# Antibody Fv design against an archaeal HIT family protein

Target, a HIT family protein from Archaea: MNEKECIFCKIAAKEIPANVVYEDSKVMAFLDIQPANKGHVLVIPKTHYTTLSEIPDTLLAEIAKVIKKVSKAVLKVTKNRAFNIVQSNGKTAGQIVMHAHFHIIPRFEDDGLSLGRLNRLPYKYEQGEDKKLMKEIRKAMME

Starting Fv, with heavy (H:) and light (L:) chains each numbered sequentially: VH: QVQLVQSGAEVKKPGASVKVSCKAFGYTFTTYVTHWVRQAPGQGLEWVGWIILGLGITNYAQKFQGRVTMTRDTSISTAYMELSRLRSDDTAVYYCARNQRKVSGLSIWGQGTMVTVSS VL: DIQMTQSPSSVSASVGDRVTIACRASESIFSNLNWYQQRPGKAPQLLIYAASNLHSGVPSRFSGSGSGTDFTLTINSLQPEDFATYYCQQSVSISWTFGGGTKLEIK

The predicted pose of the binder on its target:
């Protein structure tokens, strides 16, 4: 989906109304219109980036600070301590809107949500597979 | 050229309903939000609500909640606003309006539809 | 809902004058403020969006400023065609509100 048809680009440009709780020149936070729980907020870059890896490092750092600030305010209002930060990259990971967005989801006792569980059984490495994988990842980090 | 053309003036009695249409000409009807704004004679502008045309999602001003319904027919690029249980103070010009790409304000307005409610 | 208060409710001025119209929000709207001009018998026209951005085709004598709760529309060197009513409007929330309007009359 290109920038012209992206719902979050339209929200950032104020073409689609939203309940804005934070805004600066680069970052916007607003209430999810279909919230998972009371206080569910989305934090987005105003510029269109599809996934986390596309976001410039300095902007990503600013988004992280905004997530911290907004989550603190949300929990104060919802009077709870538990929350999830969820960000999905790619359709296989459940990304539906192809504009990078960070969910802040307050959690409540018995709220019925199950987030981040892909498989109830742990992945089982073959002998030495995990050590080899660790080394390959470390090598890729240097490139 | 994007253009919004509204249905003609209506005269209604108290208790009746009115349905105003707003036909869009130009590109990408379903990718925009249509707002409805009214103006009673000699008064200011009053926001009634909006509809996301592609999704059918609506939001109404609290004052109109329960009396207004906004719909659309994407096959004919037309948005609708229906106001029920009309009162004399619903007499107003009703506008449909929308923004343009990267413009946050309502830059495109219909010509307005006068709705007169009288006994 | 966010209340939008305009002042003054009306103003009389002469051609060539500088006119300033204020708009105050009941809570911070950041820079989510739009200004409209409405001439008698016509639909409103967008002047300024996002507090300070001049809409395409609007004369440069119009300018907007402010952020947070206090906003200003300024008309430099008033022209006869500027005789109209001016409205501010917030777009910070899912539910929009307009100010009560400012009627500009030429002396």
């Amino acid at each position: 989906m290109n920038e012209k048809e992206c719902i979050f680009c339209k929200i950032a440009a104020k073409e689609i109304p939203a309940n804005v709780v934070y805004e600066d020149s680069k970052v916007m936070a607003f209430l999810d219109i279909q919230p998972a729980n009371k206080g569910h907020v989305l934090v987005i870059p105003k510029t269109h980036y599809t996934t986390l890896s596309e976001i410039p490092d300095t902007l990503l750092a600013e988004i992280a600070k905004v997530i911290k600030k907004v989550s603190k305010a949300v929990l104060k209002v919802t009077k709870n301590r538990a929350f999830n930060i969820v960000q999905s990259n790619g359709k296989t990971a459940g990304q539906i809107v192809m504009h990078a967005h960070f969910h802040i989801i307050p959690r409540f006792e018995d709220d019925g949500l199950s987030l981040g569980r892909l498989n109830r059984l742990p992945y089982k490495y073959e002998q030495g597979e995990d050590k080899k994988l660790m080394k390959e990842i470390r090598k890729a980090m240097m490139e | 050229q994007v253009q919004l053309v509204q249905s003609g003036a209506e005269v209604k009695k108290p208790g009746a309903s009115v349905k105003v249409s707003c036909k869009a000409f130009g590109y990408t009807f379903t990718t925009y939000v249509t707002h409805w704004v009214r103006q009673a004679p000699g008064q200011g502008l009053e926001w009634v609500g909006w509809i996301i045309l592609g999704l059918g999602i609506t939001n109404y001003a609290q004052k109109f909640q329960g009396r207004v319904t906004m719909t659309r027919d994407t096959s004919i690029s037309t948005a609708y606003m229906e106001l029920s249980r009309l009162r004399s103070d619903d007499t107003a010009v009703y506008y449909c309006a929308r923004n343009q790409r990267k413009v946050s304000g309502l830059s495109i307005w219909g010509q307005g539809t006068m709705v007169t409610v009288s006994s | 809902d966010i209340q939008m208060t305009q002042s003054p409710s009306s103003v009389s001025a002469s051609v060539g004058d500088r006119v300033t119209i204020a708009c105050r929000a009941s809570e911070s709207i950041f820079s989510n403020l739009n200004w409209y001009q409405q001439r008698p018998g016509k639909a409103p026209q967008l002047l300024i969006y996002a507090a300070s951005n001049l809409h395409s085709g609007v004369p440069s004598r119009f300018s907007g400023s402010g952020s947070g709760t206090d906003f200003t529309l300024t008309i430099n060197s008033l022209q006869p065609e500027d005789f109209a009513t001016y409205y501010c409007q917030q777009s910070v929330s899912i539910s929009w509100t307009f100010g009560g309007g400012t009627k500009l009359e030429i002396k």

All structures and binding outcomes here are computed predictions, not measurements.

## Step 1: H:p.His35Ile, H:p.Lys102Arg, L:p.Val92Ala, L:p.Ser93Arg

With these four swaps, the design ranks far lower than the start, which remains the incumbent. Originally, L:Val92 rests against target Val20 and pairs backbones with it, while the H:Lys102 backbone hydrogen-bonds to target Glu15. H:His35 and L:Ser93 only graze the target. The variant cannot be placed reliably, so no single swap can be blamed.

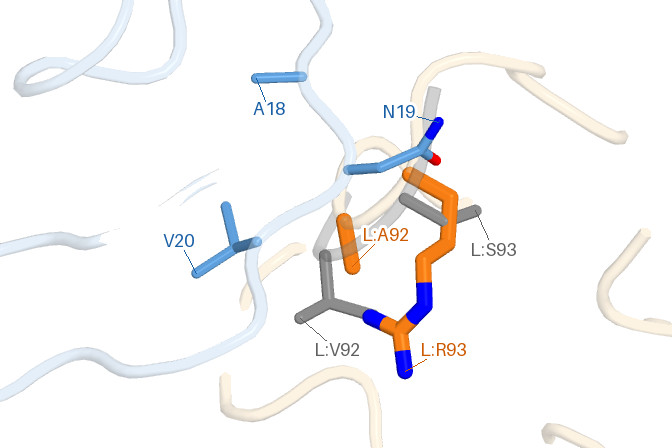
L:p.Val92Ala and L:p.Ser93Arg, with old side chains in gray, new ones in orange, and target Ala18, Asn19 and Val20 in blue. Only one of the repeated predictions is pictured each time, with dashes for its possible hydrogen bonds; only those that persist from model to model count as bonds in the text.

## Step 2: H:p.Ile52Thr, L:p.Val92Trp

This pair is expected to hurt badly. In the incumbent, H:Ile52 just reaches target Ile16, and L:Val92 lies backbone to backbone with target Val20. A bulky indole may not fit at such close range, but with no dependable model of the new complex, that is a guess.

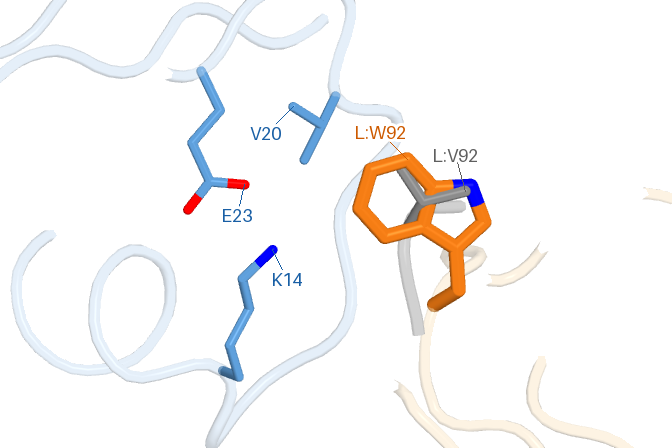
L:p.Val92Trp beside target Lys14, Val20 and Glu23.

## Step 3: H:p.Trp50Met, L:p.Ile94Asn

The predicted effect of the two swaps is strongly negative. H:Trp50 normally covers target Pro17, and L:Ile94 touches target Asn19 and Ile33 while its backbone bonds to Ala18 and Asn19. Methionine lacks the flat ring that suits proline, and asparagine makes a nonpolar contact polar. Either could be why no convincing binding geometry emerges.

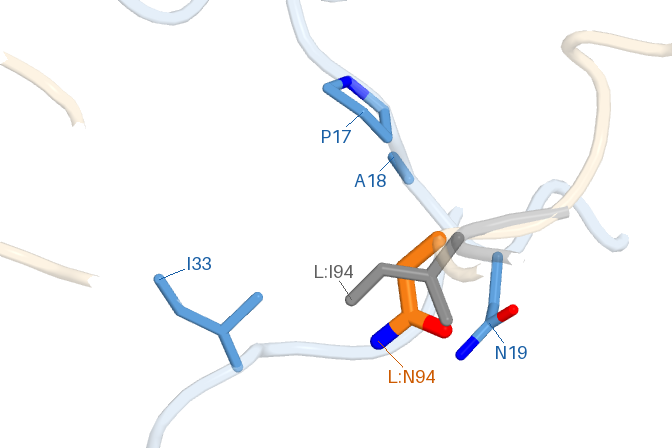
L:p.Ile94Asn with target Pro17, Ala18, Asn19 and Ile33.

## Step 4: H:p.Lys102Asn, L:p.Trp96Phe

The double swap ranks lower than the incumbent. H:Asn102 trades the backbone bond to target Glu15 for one to the backbone of target Ala13, and L:Phe96 keeps the contact with target Pro17. Elsewhere, H:Asn99 gains a bond to the target's Lys14 backbone, H:Arg101 reaches target Glu15, and L:Ile94 shifts from target Ile33 to Pro17. These mixed changes do not clearly explain the drop.

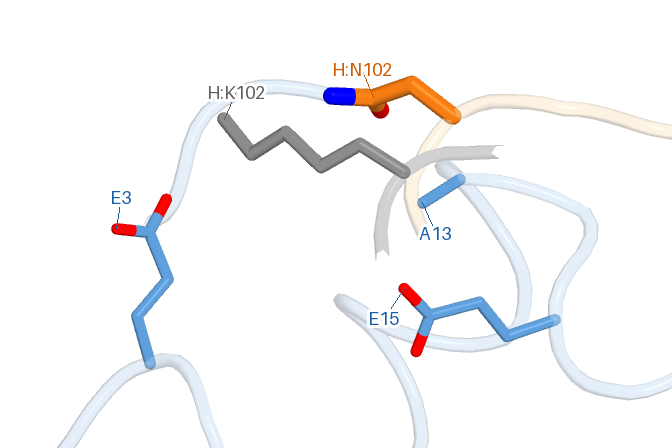
H:p.Lys102Asn near target Glu3, Ala13 and Glu15.

## Step 5: H:p.Ile52Phe, L:p.Trp96Tyr

These swaps are computed to be favorable, and both enter the incumbent. Where isoleucine hardly meets target Ile16, H:Phe52 sits against both Ile7 and Ile16. L:Tyr96 preserves an aromatic contact with target Pro17, which L:Ile94 now also touches. Fuller coverage of this hydrophobic patch is a plausible cause, though neither swap is tested alone.

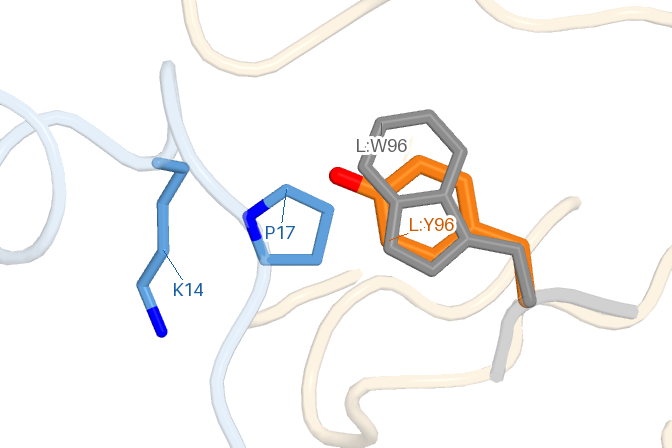
L:p.Trp96Tyr next to target Lys14 and Pro17.

## Step 6: L:p.Ser93Ile

Isoleucine here is predicted to be harmful. In the current incumbent, L:Ser93 hydrogen-bonds to target Asn19. L:Ile93 has no hydroxyl and only brushes target Ala18 and Asn19, and L:Phe30 also loses contact with target Val21. Since the swap comes alone, it suggests that a small polar side chain suits this spot.

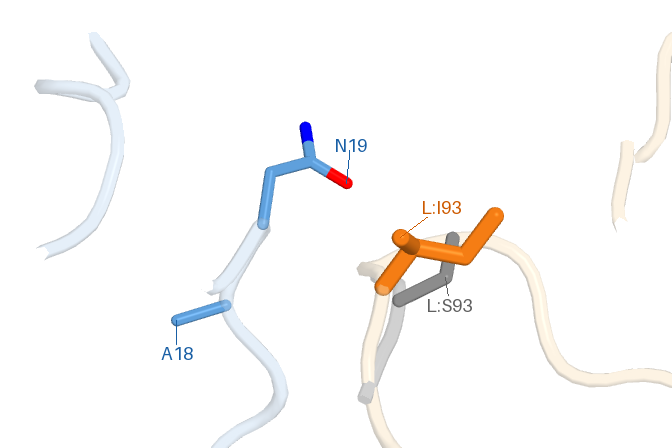
L:p.Ser93Ile beside target Ala18 and Asn19.

## Step 7: H:p.Asn99Arg, L:p.Phe30Trp

Together these rank far below the incumbent. Beforehand, H:Asn99 lies against target Glu15, and L:Phe30 spans target Val20, Val21, Tyr22 and Glu23. Arginine might seem a good partner for glutamate, but both replacements are larger and may crowd occupied space. The variant's placement is too uncertain to check this.

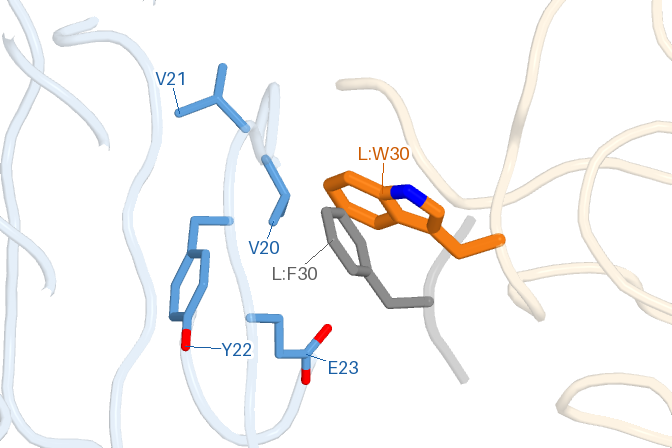
L:p.Phe30Trp along target Val20, Val21, Tyr22 and Glu23.

## Step 8: H:p.Lys102Leu, L:p.Ser91Gln, L:p.Ser93Ile, L:p.Tyr96Ala

The set is computed to be highly unfavorable, and yields no trustworthy complex. It repeats the costly L:Ser93 swap and strips away the L:Tyr96 ring that meets target Pro17. It also removes the H:Lys102 charge near target Glu15 and enlarges L:Ser91 beside target Lys14. Several of these changes may add up.

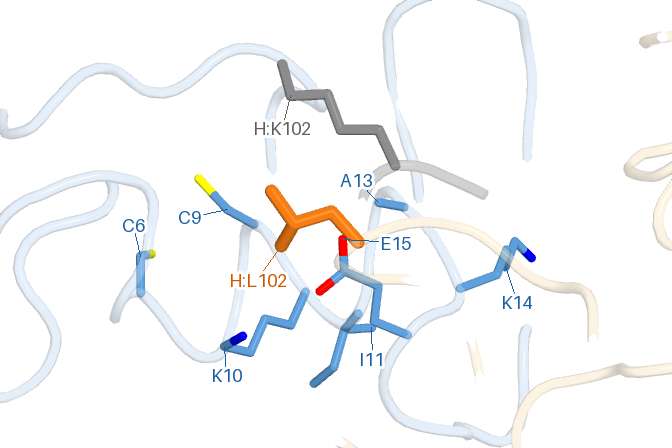
H:p.Lys102Leu, overlaid on the incumbent's pose, with target residues including Lys10, Ala13, Lys14 and Glu15.

## Step 9: H:p.Lys102Glu, L:p.Phe30Pro, L:p.Ile94Phe, L:p.Tyr96Arg

A large negative effect is predicted for this combination. It removes the rings facing target Pro17 and Val20 to Glu23, adds bulk beside target Ala18, and puts an acid near target Glu15. Lost packing and charge repulsion are both reasonable suspects, but the new contacts cannot be modelled with confidence.

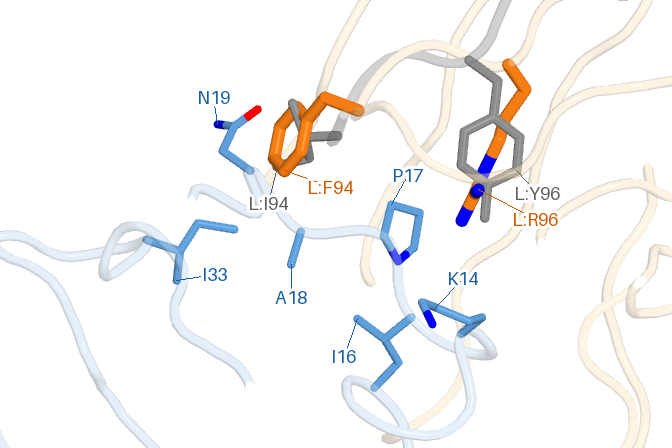
L:p.Ile94Phe and L:p.Tyr96Arg among target Lys14, Ile16, Pro17, Ala18, Asn19 and Ile33.

## Step 10: L:p.Phe30Leu, L:p.Ser93Phe

The two light-chain swaps rank much lower. Leucine offers less flat surface than L:Phe30 to target Val20 through Glu23, and phenylalanine cannot reproduce the hydroxyl bond from L:Ser93 to target Asn19. This reading rests on the old contacts, as the variant finds no well-defined position.

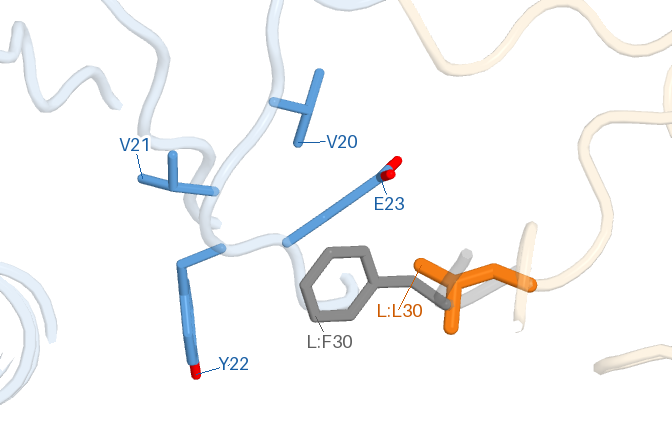
L:p.Phe30Leu with target Val20, Val21, Tyr22 and Glu23.

## Step 11: H:p.Ser104Ala

This swap is expected to help, and the incumbent takes it up. Serine and alanine both lie against target Lys14, so the contacts do not account for the gain. Perhaps a methyl group suits the hydrocarbon stretch of lysine better than a hydroxyl does.

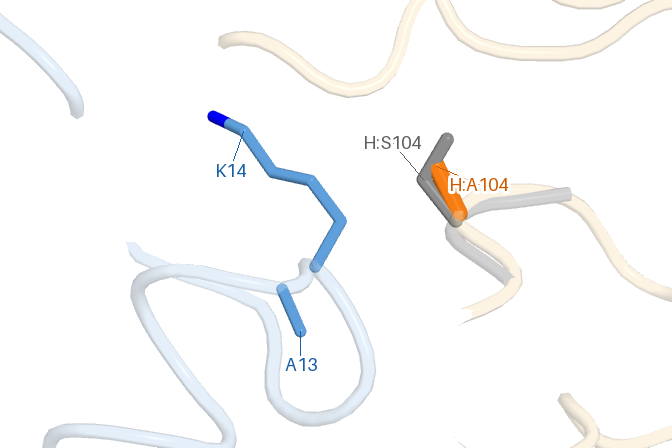
H:p.Ser104Ala next to target Ala13 and Lys14.

## Step 12: H:p.Lys102Gly, L:p.Asn32Ser

The pair is predicted to be very harmful. In the incumbent, H:Lys102 now forms a salt bridge with target Glu3. Glycine loses it, although the backbone bond to target Glu15 survives. L:Ser32 bonds to target Lys14 and Glu23 just as asparagine does. The lost charge pair, perhaps with a floppier loop, is the likelier cause, but the swaps are not separated.

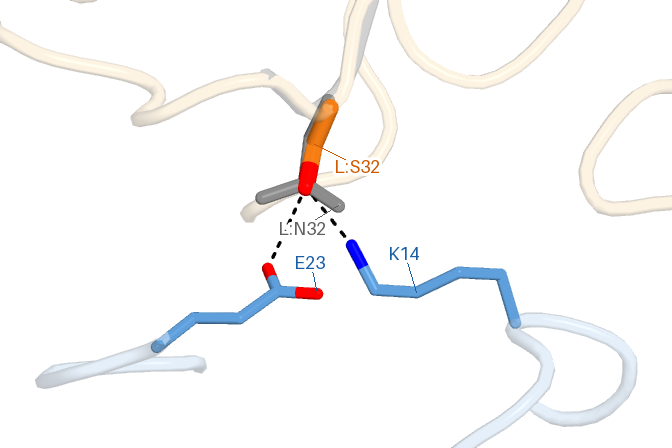
L:p.Asn32Ser with target Lys14 and Glu23.

## Step 13: H:p.Thr31Ser, L:p.Ile94Ala

These smaller residues are predicted to be harmless, ranking about level with the incumbent, which stays unchanged. H:Ser31 retains the backbone bond to target Lys10. L:Ala94 gives up packing against target Asn19 and Ile33, but still touches Pro17 and Ala18 and keeps its backbone bonds to Ala18 and Asn19. Both positions appear to work mainly through the main chain.

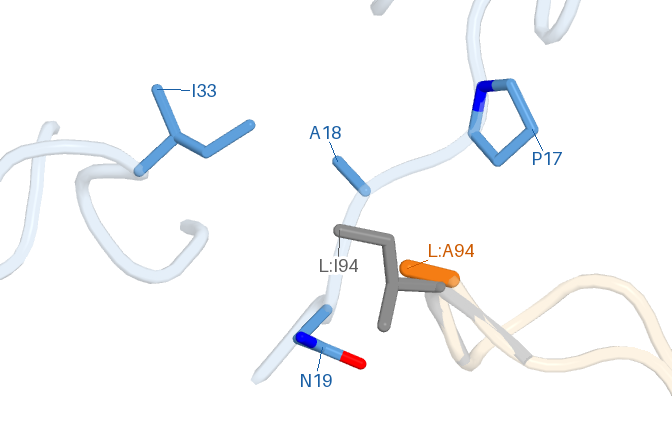
L:p.Ile94Ala near target Pro17, Ala18, Asn19 and Ile33.

## Step 14: L:p.Phe30Tyr, L:p.Asn32Ser, L:p.Ser91Asp, L:p.Ile94Ala

The variant with all four swaps ranks higher and becomes the incumbent. L:Tyr30 leaves target Val20 but stays against Val21, Tyr22 and Glu23, adding a hydrogen bond to the Val21 backbone. Where serine only skims target Lys14, L:Asp91 presses against it and bonds to it through its own backbone. Its negative charge may also suit that lysine.

L:Ser32 and L:Ala94 preserve their predecessors' hydrogen bonds, though alanine again sheds packing against target Asn19 and Ile33, and H:Phe52 loses target Ile7. The new polar contacts plausibly drive the gain, but none is isolated. That L:Ser32 is tolerated here adds to the suspicion of glycine in step 12.

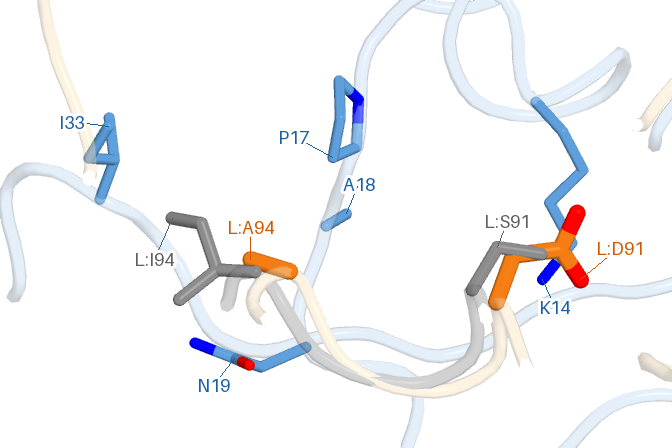
L:p.Ile94Ala and L:p.Ser91Asp with target Lys14, Pro17, Ala18, Asn19 and Ile33.

## Step 15: H:p.Phe52Trp, L:p.Tyr30Trp, L:p.Asp91Trp, L:p.Ser93Tyr

These large aromatics are expected to hurt severely. They replace the phenyl ring on target Ile16, the acid beside target Lys14, and the residues bonded to target Val21 and Asn19. No reliable bound arrangement is found, possibly because of crowding and lost polar contacts.

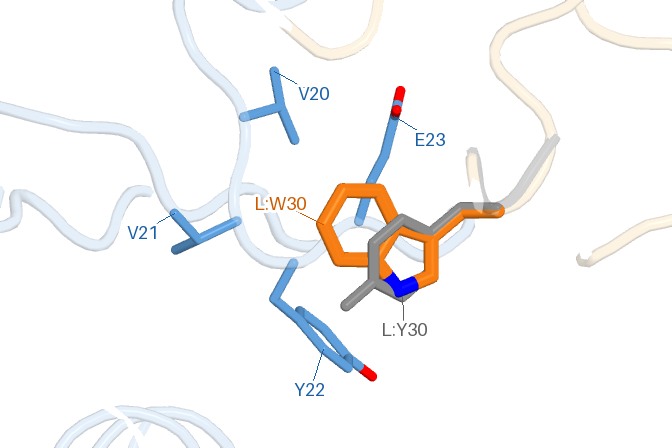
L:p.Tyr30Trp, overlaid on the incumbent's pose, with target Val20, Val21, Tyr22 and Glu23.

## Step 16: H:p.Gln100Glu

The swap is computed to be roughly neutral and is not kept. Glutamine and glutamate both make only glancing contact with target Glu15, so the position is probably too peripheral for the added charge to matter.

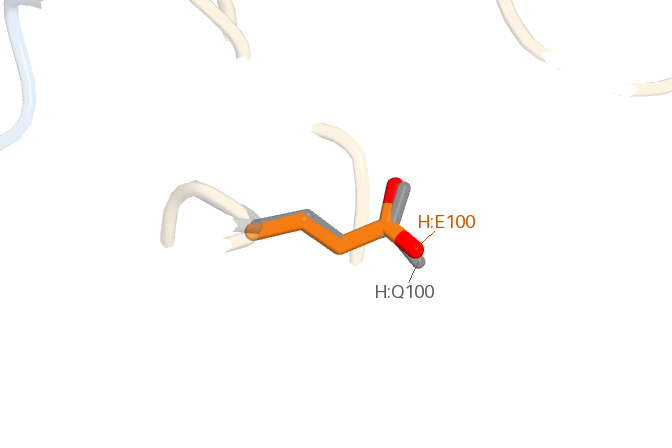
H:p.Gln100Glu, with no target residue near enough to draw.

## Step 17: H:p.Phe52Arg, L:p.Ser32Met

The predicted effect of this pair is negative. H:Arg52 merely grazes target Ile7, Ile16 and Ile33, where phenylalanine sits against Ile16. L:Met32 touches target Lys14, Val20 and Glu23 but lacks serine's hydrogen bonds, and H:Asn99 loses its bond to the target's Lys14 backbone. Both swaps look mismatched, with a charge facing nonpolar residues and a nonpolar side chain facing charges.

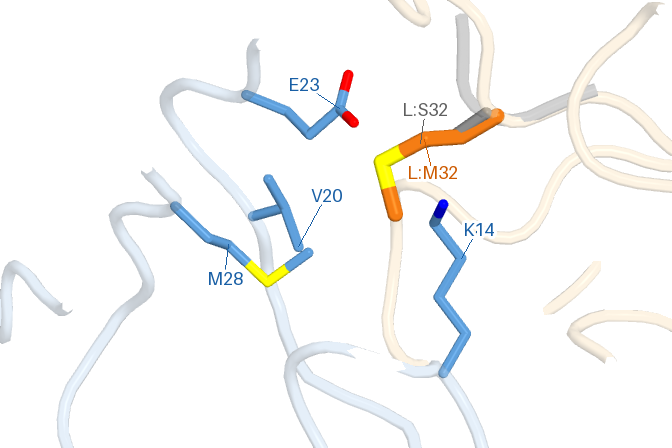
L:p.Ser32Met among target Lys14, Val20, Glu23 and Met28.

## The resulting design

The best design is the incumbent from step 14, which ranks far higher than the start and has a confidently predicted interface. It carries H:p.Ile52Phe, H:p.Ser104Ala, L:p.Phe30Tyr, L:p.Asn32Ser, L:p.Ser91Asp, L:p.Ile94Ala and L:p.Trp96Tyr.

Its sequence: VH: QVQLVQSGAEVKKPGASVKVSCKAFGYTFTTYVTHWVRQAPGQGLEWVGWIFLGLGITNYAQKFQGRVTMTRDTSISTAYMELSRLRSDDTAVYYCARNQRKVAGLSIWGQGTMVTVSS VL: DIQMTQSPSSVSASVGDRVTIACRASESIYSSLNWYQQRPGKAPQLLIYAASNLHSGVPSRFSGSGSGTDFTLTINSLQPEDFATYYCQQDVSASYTFGGGTKLEIK

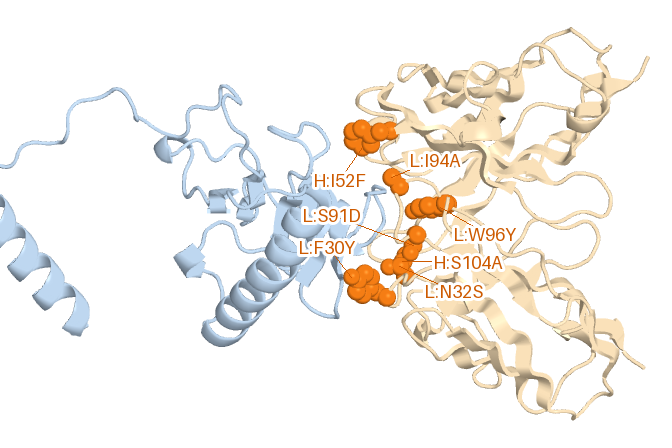
The final complex, with the target in pale blue, the binder in pale orange, and side chains that differ from the start as orange spheres.

## What this target wants from a binder

The predictions favor nonpolar cover for target Ile16 and Pro17, supplied by H:Val33 and the rings of H:Trp50, H:Phe52 and L:Tyr96. Along target Ala18 to Val20, they favor compact residues: L:Val92 and L:Ala94 bond through their backbones, while L:Ser93 gives target Asn19 a polar partner.

Around target Lys14, the preferred model has a small H:Ala104, an acidic L:Asp91, and hydrogen bonds from H:Asn99 and L:Ser32, the latter also reaching target Glu23. L:Tyr30 offers both a ring and a hydroxyl to target Val21 through Glu23. H:Lys102 pairs with target Glu3, and every variant replacing it ranks lower, although always alongside other swaps.

The predictions disfavor a bulky residue in place of L:Ser93. Less certainly, since the evidence comes from combined swaps, they argue against tryptophan at L:30, L:91 or L:92, losing the rings at H:50, L:30 or L:96, arginine at H:52, and methionine at L:32.